# Mutations in a minibinder against bacterial acyl carrier protein

The binder covered a mostly helical face of a bacterial acyl carrier protein, where a patch of valine, isoleucine and alanine side chains lay among aspartates and glutamates. Every structure and every change in binding described here came from computation, and none was checked by experiment.

Target sequence: MEEKEIFEKLIAILKNYTKDPSLLEKATMNTHIIEDLKVNSARLVDVVIKCEDEFGITIEDDEADKIRTIGDAVELVKKKLG

Starting binder, 65 residues: NPSEEEKEEYIRRRTLRILARVAEERGGKMSPEMIERYYRILFRILKYLYEEAEAKAEEEEEEEQ

Here is the predicted structure of the unmutated complex.
Amino acid sequence: MEEKEIFEKLIAILKNYTKDPSLLEKATMNTHIIEDLKVNSARLVDVVIKCEDEFGITIEDDEADKIRTIGDAVELVKKKLG
Amino acid sequence: NPSEEEKEEYIRRRTLRILARVAEERGGKMSPEMIERYYRILFRILKYLYEEAEAKAEEEEEEEQ
């Protein structure tokens, strides 16, 4: 799966977990999920679980807490998909 | 000046409070295993946020000096 496709799927997922989906219009690989996209901590757990289902991957607990930017998530998905 | 143990206990209590609310909102559909995993990830995120807020508070105190 191409990096661009992974990024676009993550954007679509994140739209469901932010108070303000318009923040995603300017999102980049360096955008911080909690601070920049206003995704609260409980919703971030939901995002992790949704990502596992969407991409068919398993995210370990210690991997999940290291995701800060959209780029972090993209790289983790790339690593898990092989 | 809270100790490391007091800080972790505060974070644990806050994690459990949020988790209880999430579990109630979902009508008990979370399995024990899912609840445990949710706790572990949420605790790690809240600890990170707590430590980030500490660092910012220290920075502000230095500027106000």

At the start, the binder's second helix supplied most of the interface. Its Tyr38, Ile41 and Leu42 gathered around target Val45, while its Arg37, Arg40 and Arg44 formed salt bridges along target Glu52, Asp61 and Asp65. From the first helix, binder Arg26 reached target Asp46. Each trial mutated the working design, meaning the best binder so far, and was compared with it.

1. L46N made predicted binding stronger. Leu46, on the binder's second helix, had only grazed target Ser41, whereas asparagine formed a hydrogen bond with it. An amide probably suited the serine hydroxyl better than a hydrocarbon side chain did. The mutation entered the working design.

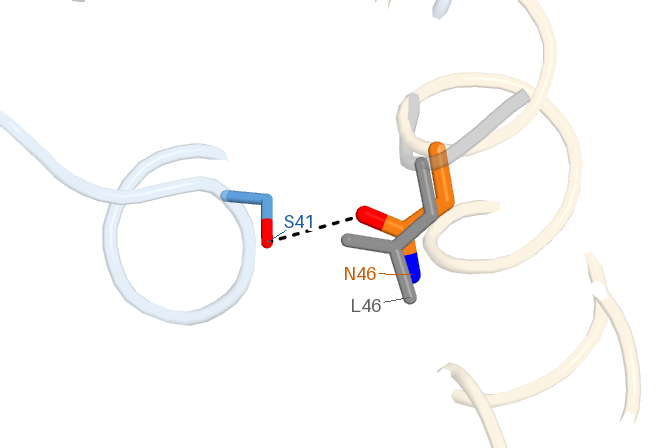
L46N beside target Ser41, with the old side chain in gray, the new one in orange and the target residue in blue. These views use one predicted model apiece and draw its polar contacts as dashes; the text counts only contacts that most of the models share.

2. Y48M gave a better predicted binder and was kept. Both side chains rested against target Arg68 from the second helix. Elsewhere, binder Glu52 gained a salt bridge to that arginine, and binder Arg44 gained a hydrogen bond to the backbone of target Asp61, although it also approached the like charge of target Lys66. Binder Arg37 lost its bridge to target Asp61, and binder Ile41 left target Ala64. Flexible methionine may have accommodated the new ion pair more easily than a rigid ring.

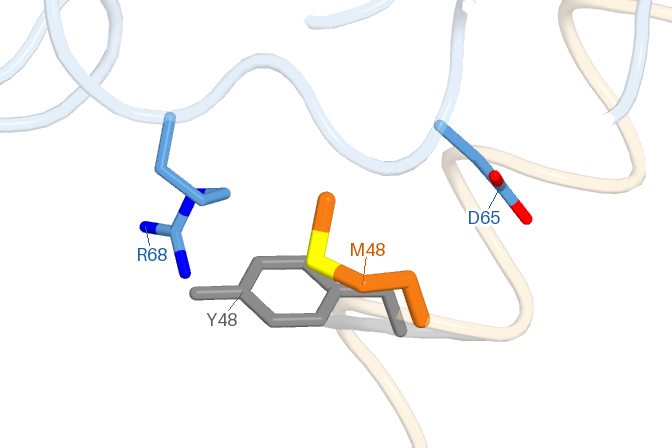
Y48M with target Asp65 and Arg68.

3. With R37K, predicted binding was weaker. Lysine preserved this second-helix position's salt bridge to target Glu52 and hydrogen bond to the backbone of target Ile59, and added contact with target Glu60. However, the binder shifted. Its first helix picked up contacts at target Ser41 and Ala42, while binder Arg26 lost its bridge to target Asp46 and binder Tyr38 its hydrogen bond to the backbone of target Ala42. Those losses may have outweighed the gains, and Arg37 stayed.

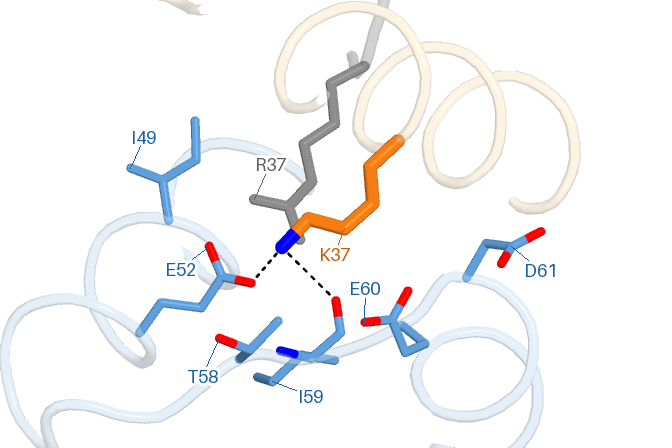
R37K among target Ile49, Glu52, Thr58, Ile59, Glu60 and Asp61.

4. I41L strengthened predicted binding and was carried forward. Leucine lay against target Val45 and Asp61, just as isoleucine had. Binder Arg37 recovered its bridge to target Asp61, while binder Ile45 lost contact with target Asp65. The contacts offered no clear explanation, though leucine's greater preference for helices may have helped here in the middle of the second helix.

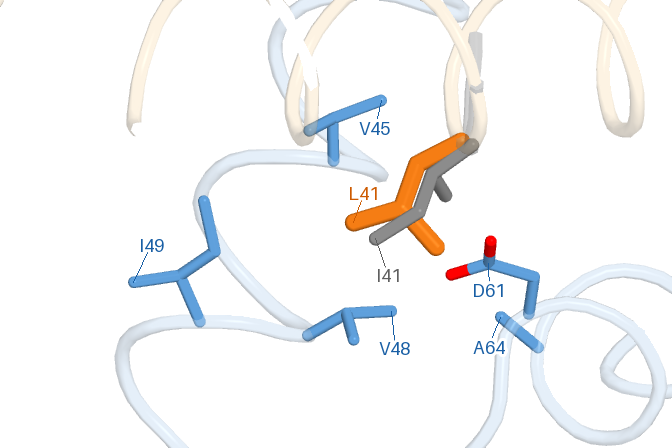
I41L with target Val45, Val48, Ile49, Asp61 and Ala64.

5. E64N left predicted binding about the same. At the far end of the binder's second helix, neither residue made lasting contact with the target, so removing the charge broke no interface pairing. The mutation was not kept.

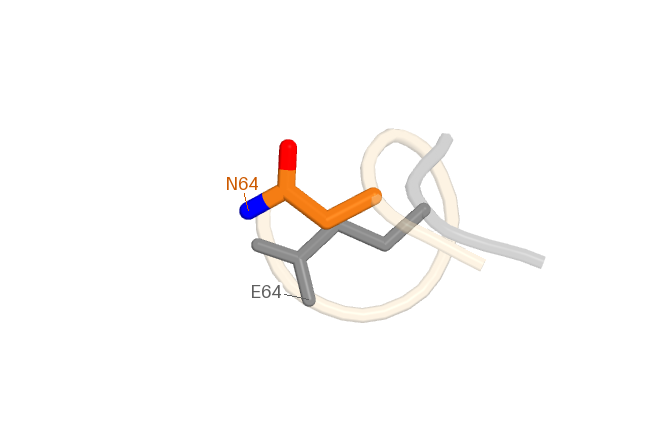
E64N, with no target residue near enough to draw.

6. R26K and Y38F together produced a better predicted binder. On the first helix, Lys26 kept the salt bridge to target Asp46 without arginine's close approach to the positive target Arg43. On the second, Phe38 gave up tyrosine's hydrogen bonds to target Asp46 and the Ala42 backbone, along with contact at target Ile49, and sat against target Ala42, Val45 and Asp46. Reduced charge repulsion was a plausible benefit, but the trial did not separate the two mutations. Both joined the working design.

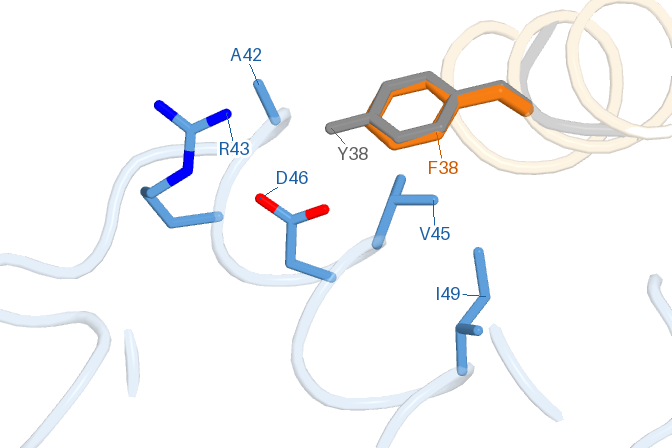
Y38F with target Ala42, Arg43, Val45, Asp46 and Ile49.

7. R21E with E60A made no appreciable difference to predicted binding. Binder positions 21, on the first helix, and 60, on the second, had no steady partner on the target before or after, which probably explained why even a charge reversal was tolerated. Neither mutation was retained.

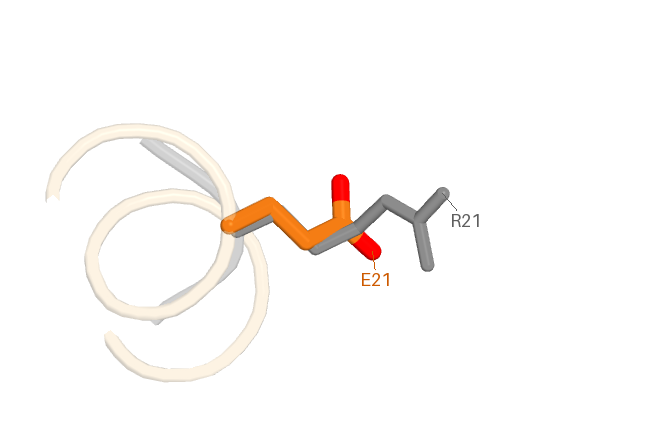
R21E, with no target residue within drawing distance.

8. R37K, tried on the updated working design, left predicted binding essentially unchanged. Lysine held the salt bridge to target Glu52 but lost the hydrogen bond to the backbone of target Ile59, suggesting that this bond was dispensable. The contrast with trial 3, where the binder had shifted, suggested that the cost of this mutation depended on the surrounding sequence. Arg37 remained.

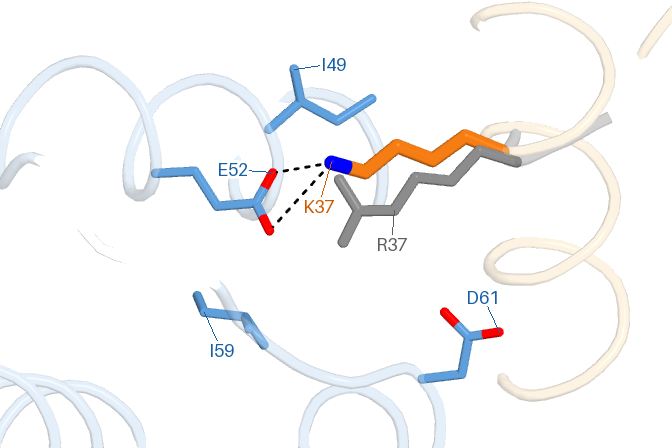
R37K with target Ile49, Glu52, Ile59 and Asp61.

9. F38S made predicted binding far weaker. Binder Phe38 had covered target Ala42, Val45 and Asp46. With serine, the binder could not be placed reliably on the target, so no new contacts could be assigned. A small polar side chain presumably could not replace the ring over this partly hydrophobic patch. The mutation was dropped.

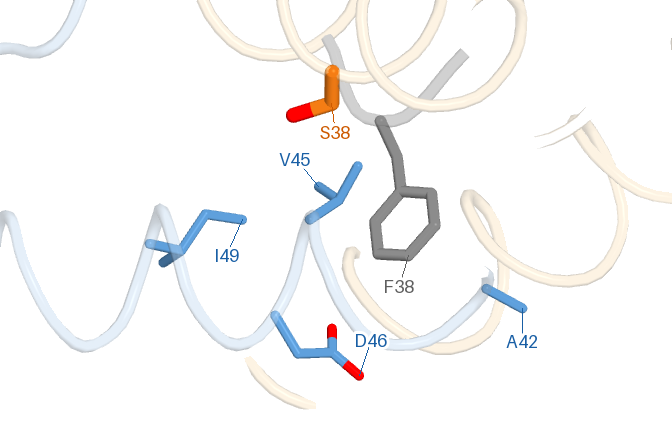
F38S with target Ala42, Val45, Asp46 and Ile49.

10. M48W yielded a much poorer predicted binder. Tryptophan still touched target Arg68 and also reached target Ile34, but the salt bridge from binder Glu52 to target Arg68 disappeared. That bridge had also been absent with tyrosine, so bulky rings here may have interfered with it. The working design kept Met48.

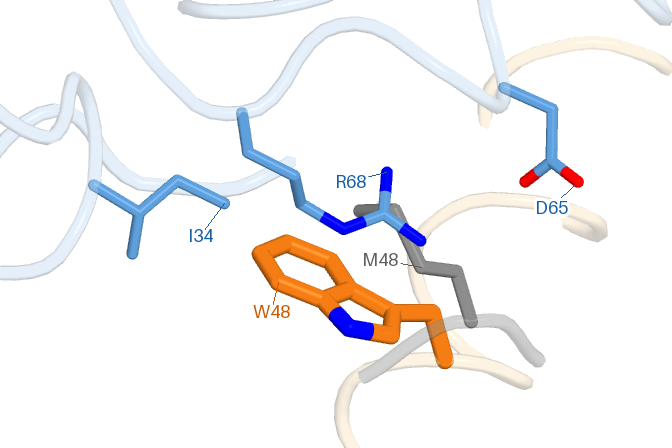
M48W with target Ile34, Asp65 and Arg68.

11. R37K combined with R44A left predicted binding roughly level. Binder Lys37 again kept only the bridge to target Glu52. On the second helix, Arg44 had lain along target Asp61, Asp62 and Asp65 and paired with the last, whereas alanine touched only Asp61. Binder Leu41 gained contact with target Val48 and Ile49, which may have offset the lost salt bridge. The pair was not adopted.

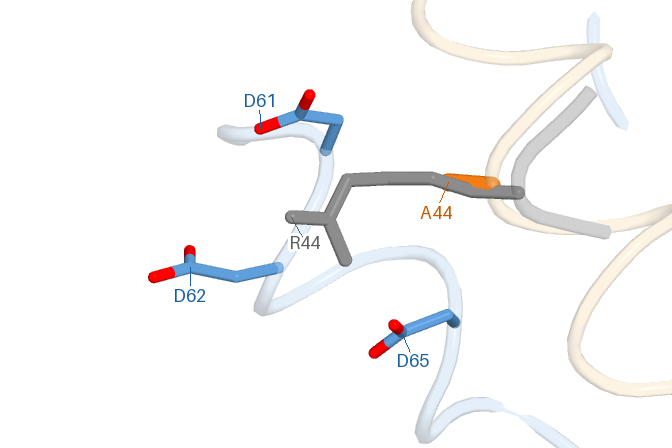
R44A facing target Asp61, Asp62 and Asp65.

12. After R44S, predicted binding was far weaker. Serine made no stable contact with the target, the binder moved, and its Phe38 lost contact with target Asp46. Because alanine had been tolerated alongside R37K, loss of the positive charge seemed an incomplete explanation. Serine's lower helix preference and less hydrophobic surface may also have mattered. Arg44 was retained.

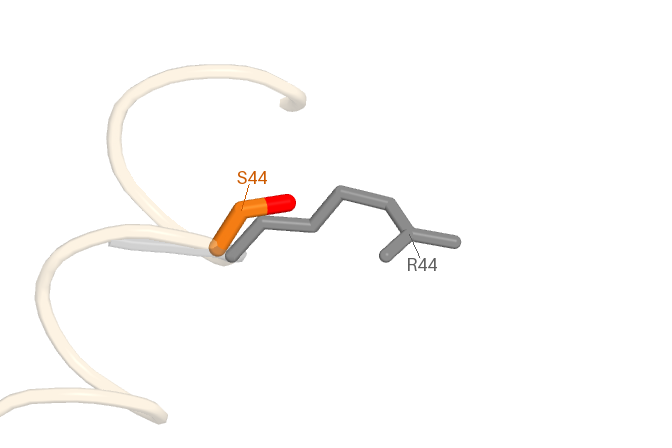
R44S, with the old binder laid onto the new pose and no target residue close enough to draw.

13. R12T had little effect on predicted binding. Neither arginine nor threonine at this first-helix position engaged the target consistently, so the lost charge had apparently contributed little to the interface. The working design stayed as it was.

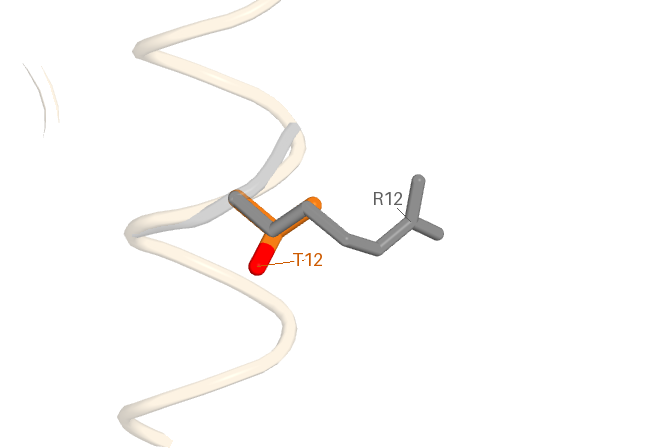
R12T, with no target residue close enough to show.

14. R44N gave a far poorer predicted binder and was discarded. Asparagine formed a hydrogen bond to the backbone of target Asp61 and touched target Asp65, but lacked arginine's salt bridge and its contact with target Asp62. Like serine, asparagine favors helices less than arginine or alanine does, which offered one interpretation consistent with all the residues tried here.

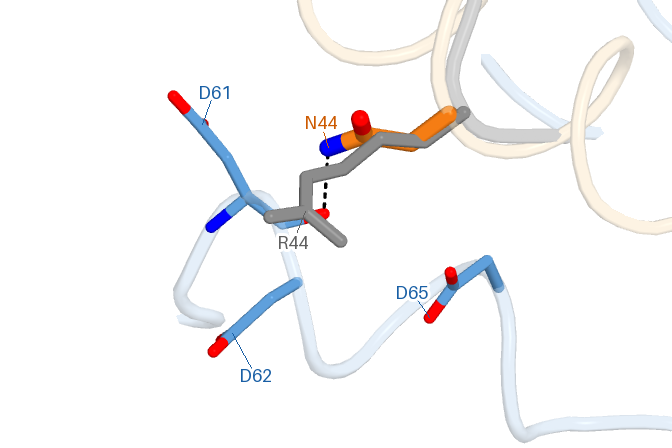
R44N with target Asp61, Asp62 and Asp65.

15. F38Y with E62A kept predicted binding about where it was. Binder Tyr38 restored the hydrogen bonds to target Asp46 and the Ala42 backbone, and the contact with target Ile49. Binder position 62, near the end of the second helix, had no steady contact in either form. The two rings thus appeared similarly acceptable, hinting that R26K had driven the gain in trial 6, although E62A prevented a clean comparison. Neither mutation was carried forward.

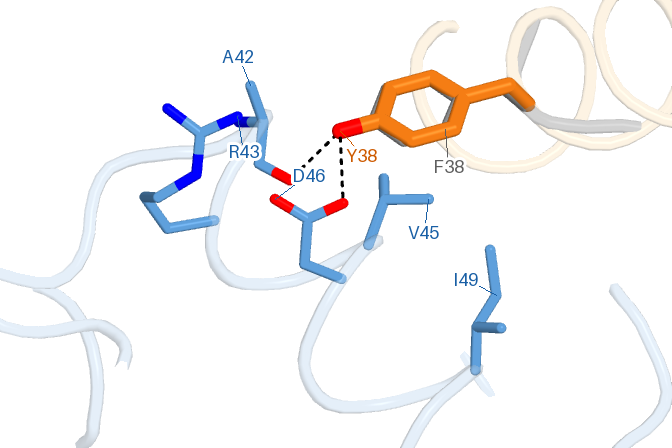
F38Y with target Ala42, Arg43, Val45, Asp46 and Ile49.

16. I18L and F38K together weakened predicted binding greatly. On the first helix, either residue at position 18 only brushed target Ser41 and Ala42. Binder Lys38 lay against target Val45 and Ile49 and paired with target Asp46, while binder Lys26 lost its own bridge to that aspartate. Extra packing by binder Leu41 and Leu42 did not compensate. Loss of the ring and competition between the lysines were plausible causes, though a contribution from I18L could not be excluded. Both mutations were dropped.

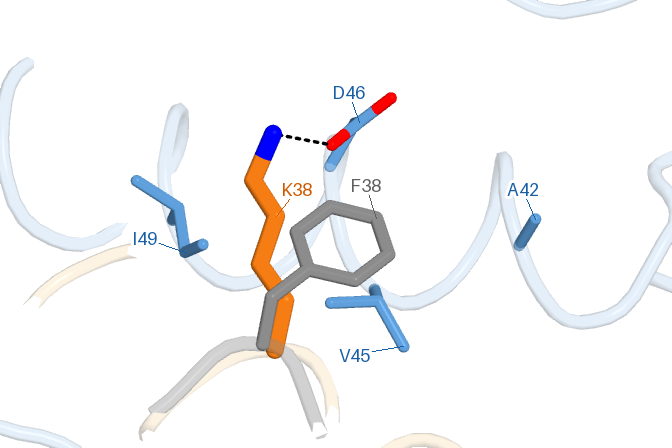
F38K with target Ala42, Val45, Asp46 and Ile49.

17. R40K resulted in weaker predicted binding. Arg40, on the binder's second helix, had formed a salt bridge with target Asp61, which lysine scarcely reached. Binder Leu41 gained contact with target Val48 and Ala64, but arginine's longer reach and broad charged tip apparently mattered more. Arg40 stayed.

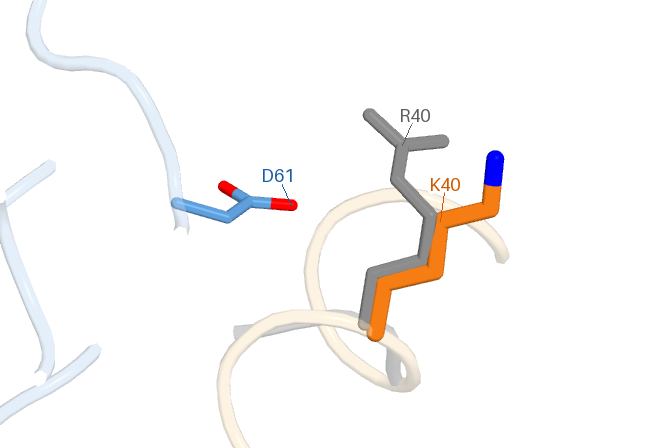
R40K beside target Asp61.

18. Y50F was neither a better nor a poorer predicted binder. Although this position belonged to the second helix, neither ring made sustained contact with the target, so removing the hydroxyl cost no interface bond. The mutation was not adopted.

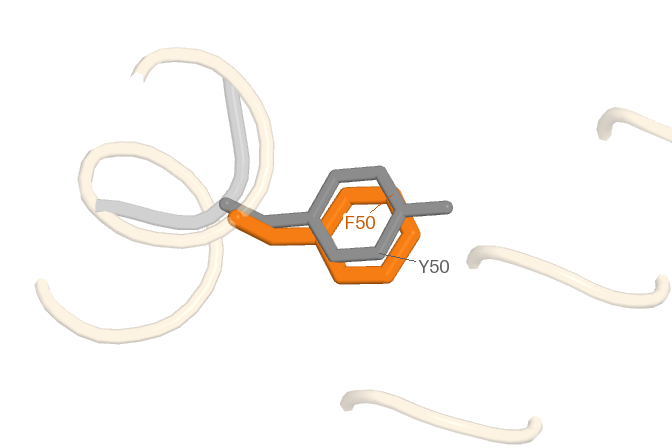
Y50F, with no target residue near enough to show.

19. With A20G, predicted binding was about the same. Neither residue at this first-helix position held a contact with the target, and glycine's tendency to loosen helices had no evident effect. The working design kept Ala20.

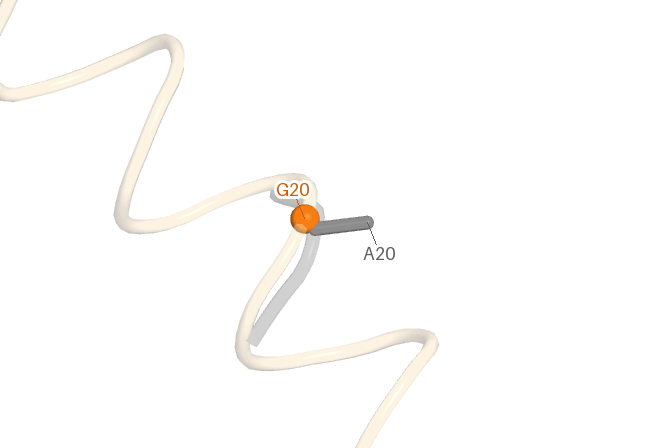
A20G, with no target residue in drawing range.

The best design overall was the one formed in trial 6, carrying R26K, Y38F, I41L, L46N and Y48M. It was a far better predicted binder than the starting design, and its interface was modelled with confidence.

Final sequence: NPSEEEKEEYIRRRTLRILARVAEEKGGKMSPEMIERFYRLLFRINKMLYEEAEAKAEEEEEEEQ

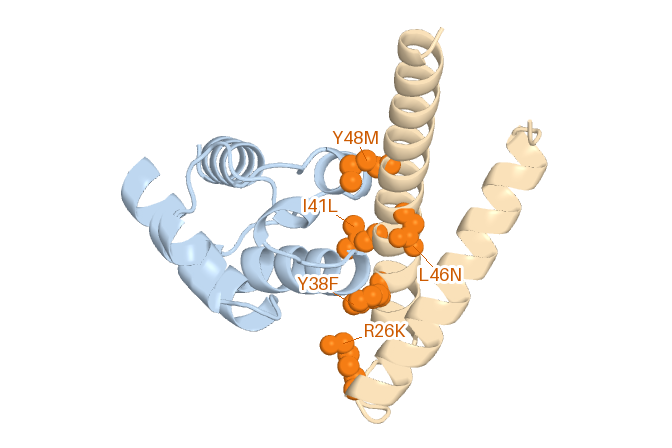
The final complex, with the target in pale blue, the binder in pale orange and the side chains that differ from the start as orange spheres.

The predictions favored a helix that laid nonpolar side chains across the target's hydrophobic patch. Binder position 38 suited an aromatic ring, either phenylalanine or tyrosine, and joined binder Leu41 and Leu42 around target Val45. Binder Ile45 covered target Ser41 and Leu44, and binder Leu49 met target Ile34, although binder positions 42, 45 and 49 were never varied. Nearby, the preferred binder residues were asparagine at 46, hydrogen-bonded to target Ser41, and flexible methionine at 48, against target Arg68.

Around that core, the favored design matched the target's charges. Binder Lys26, Arg37, Arg40 and Arg44 paired with target Asp46, Glu52, Asp61 and Asp65, respectively, while binder Glu25 and Glu52 paired with target Arg43 and Arg68. On the binder, the predictions argued against serine and probably lysine at 38, bulky rings at 48, lysine at 40, and serine or asparagine at 44, where alanine was tolerated alongside R37K. Lysine at 37 was neutral at best, and mutations at positions without steady target contact brought no predicted gain.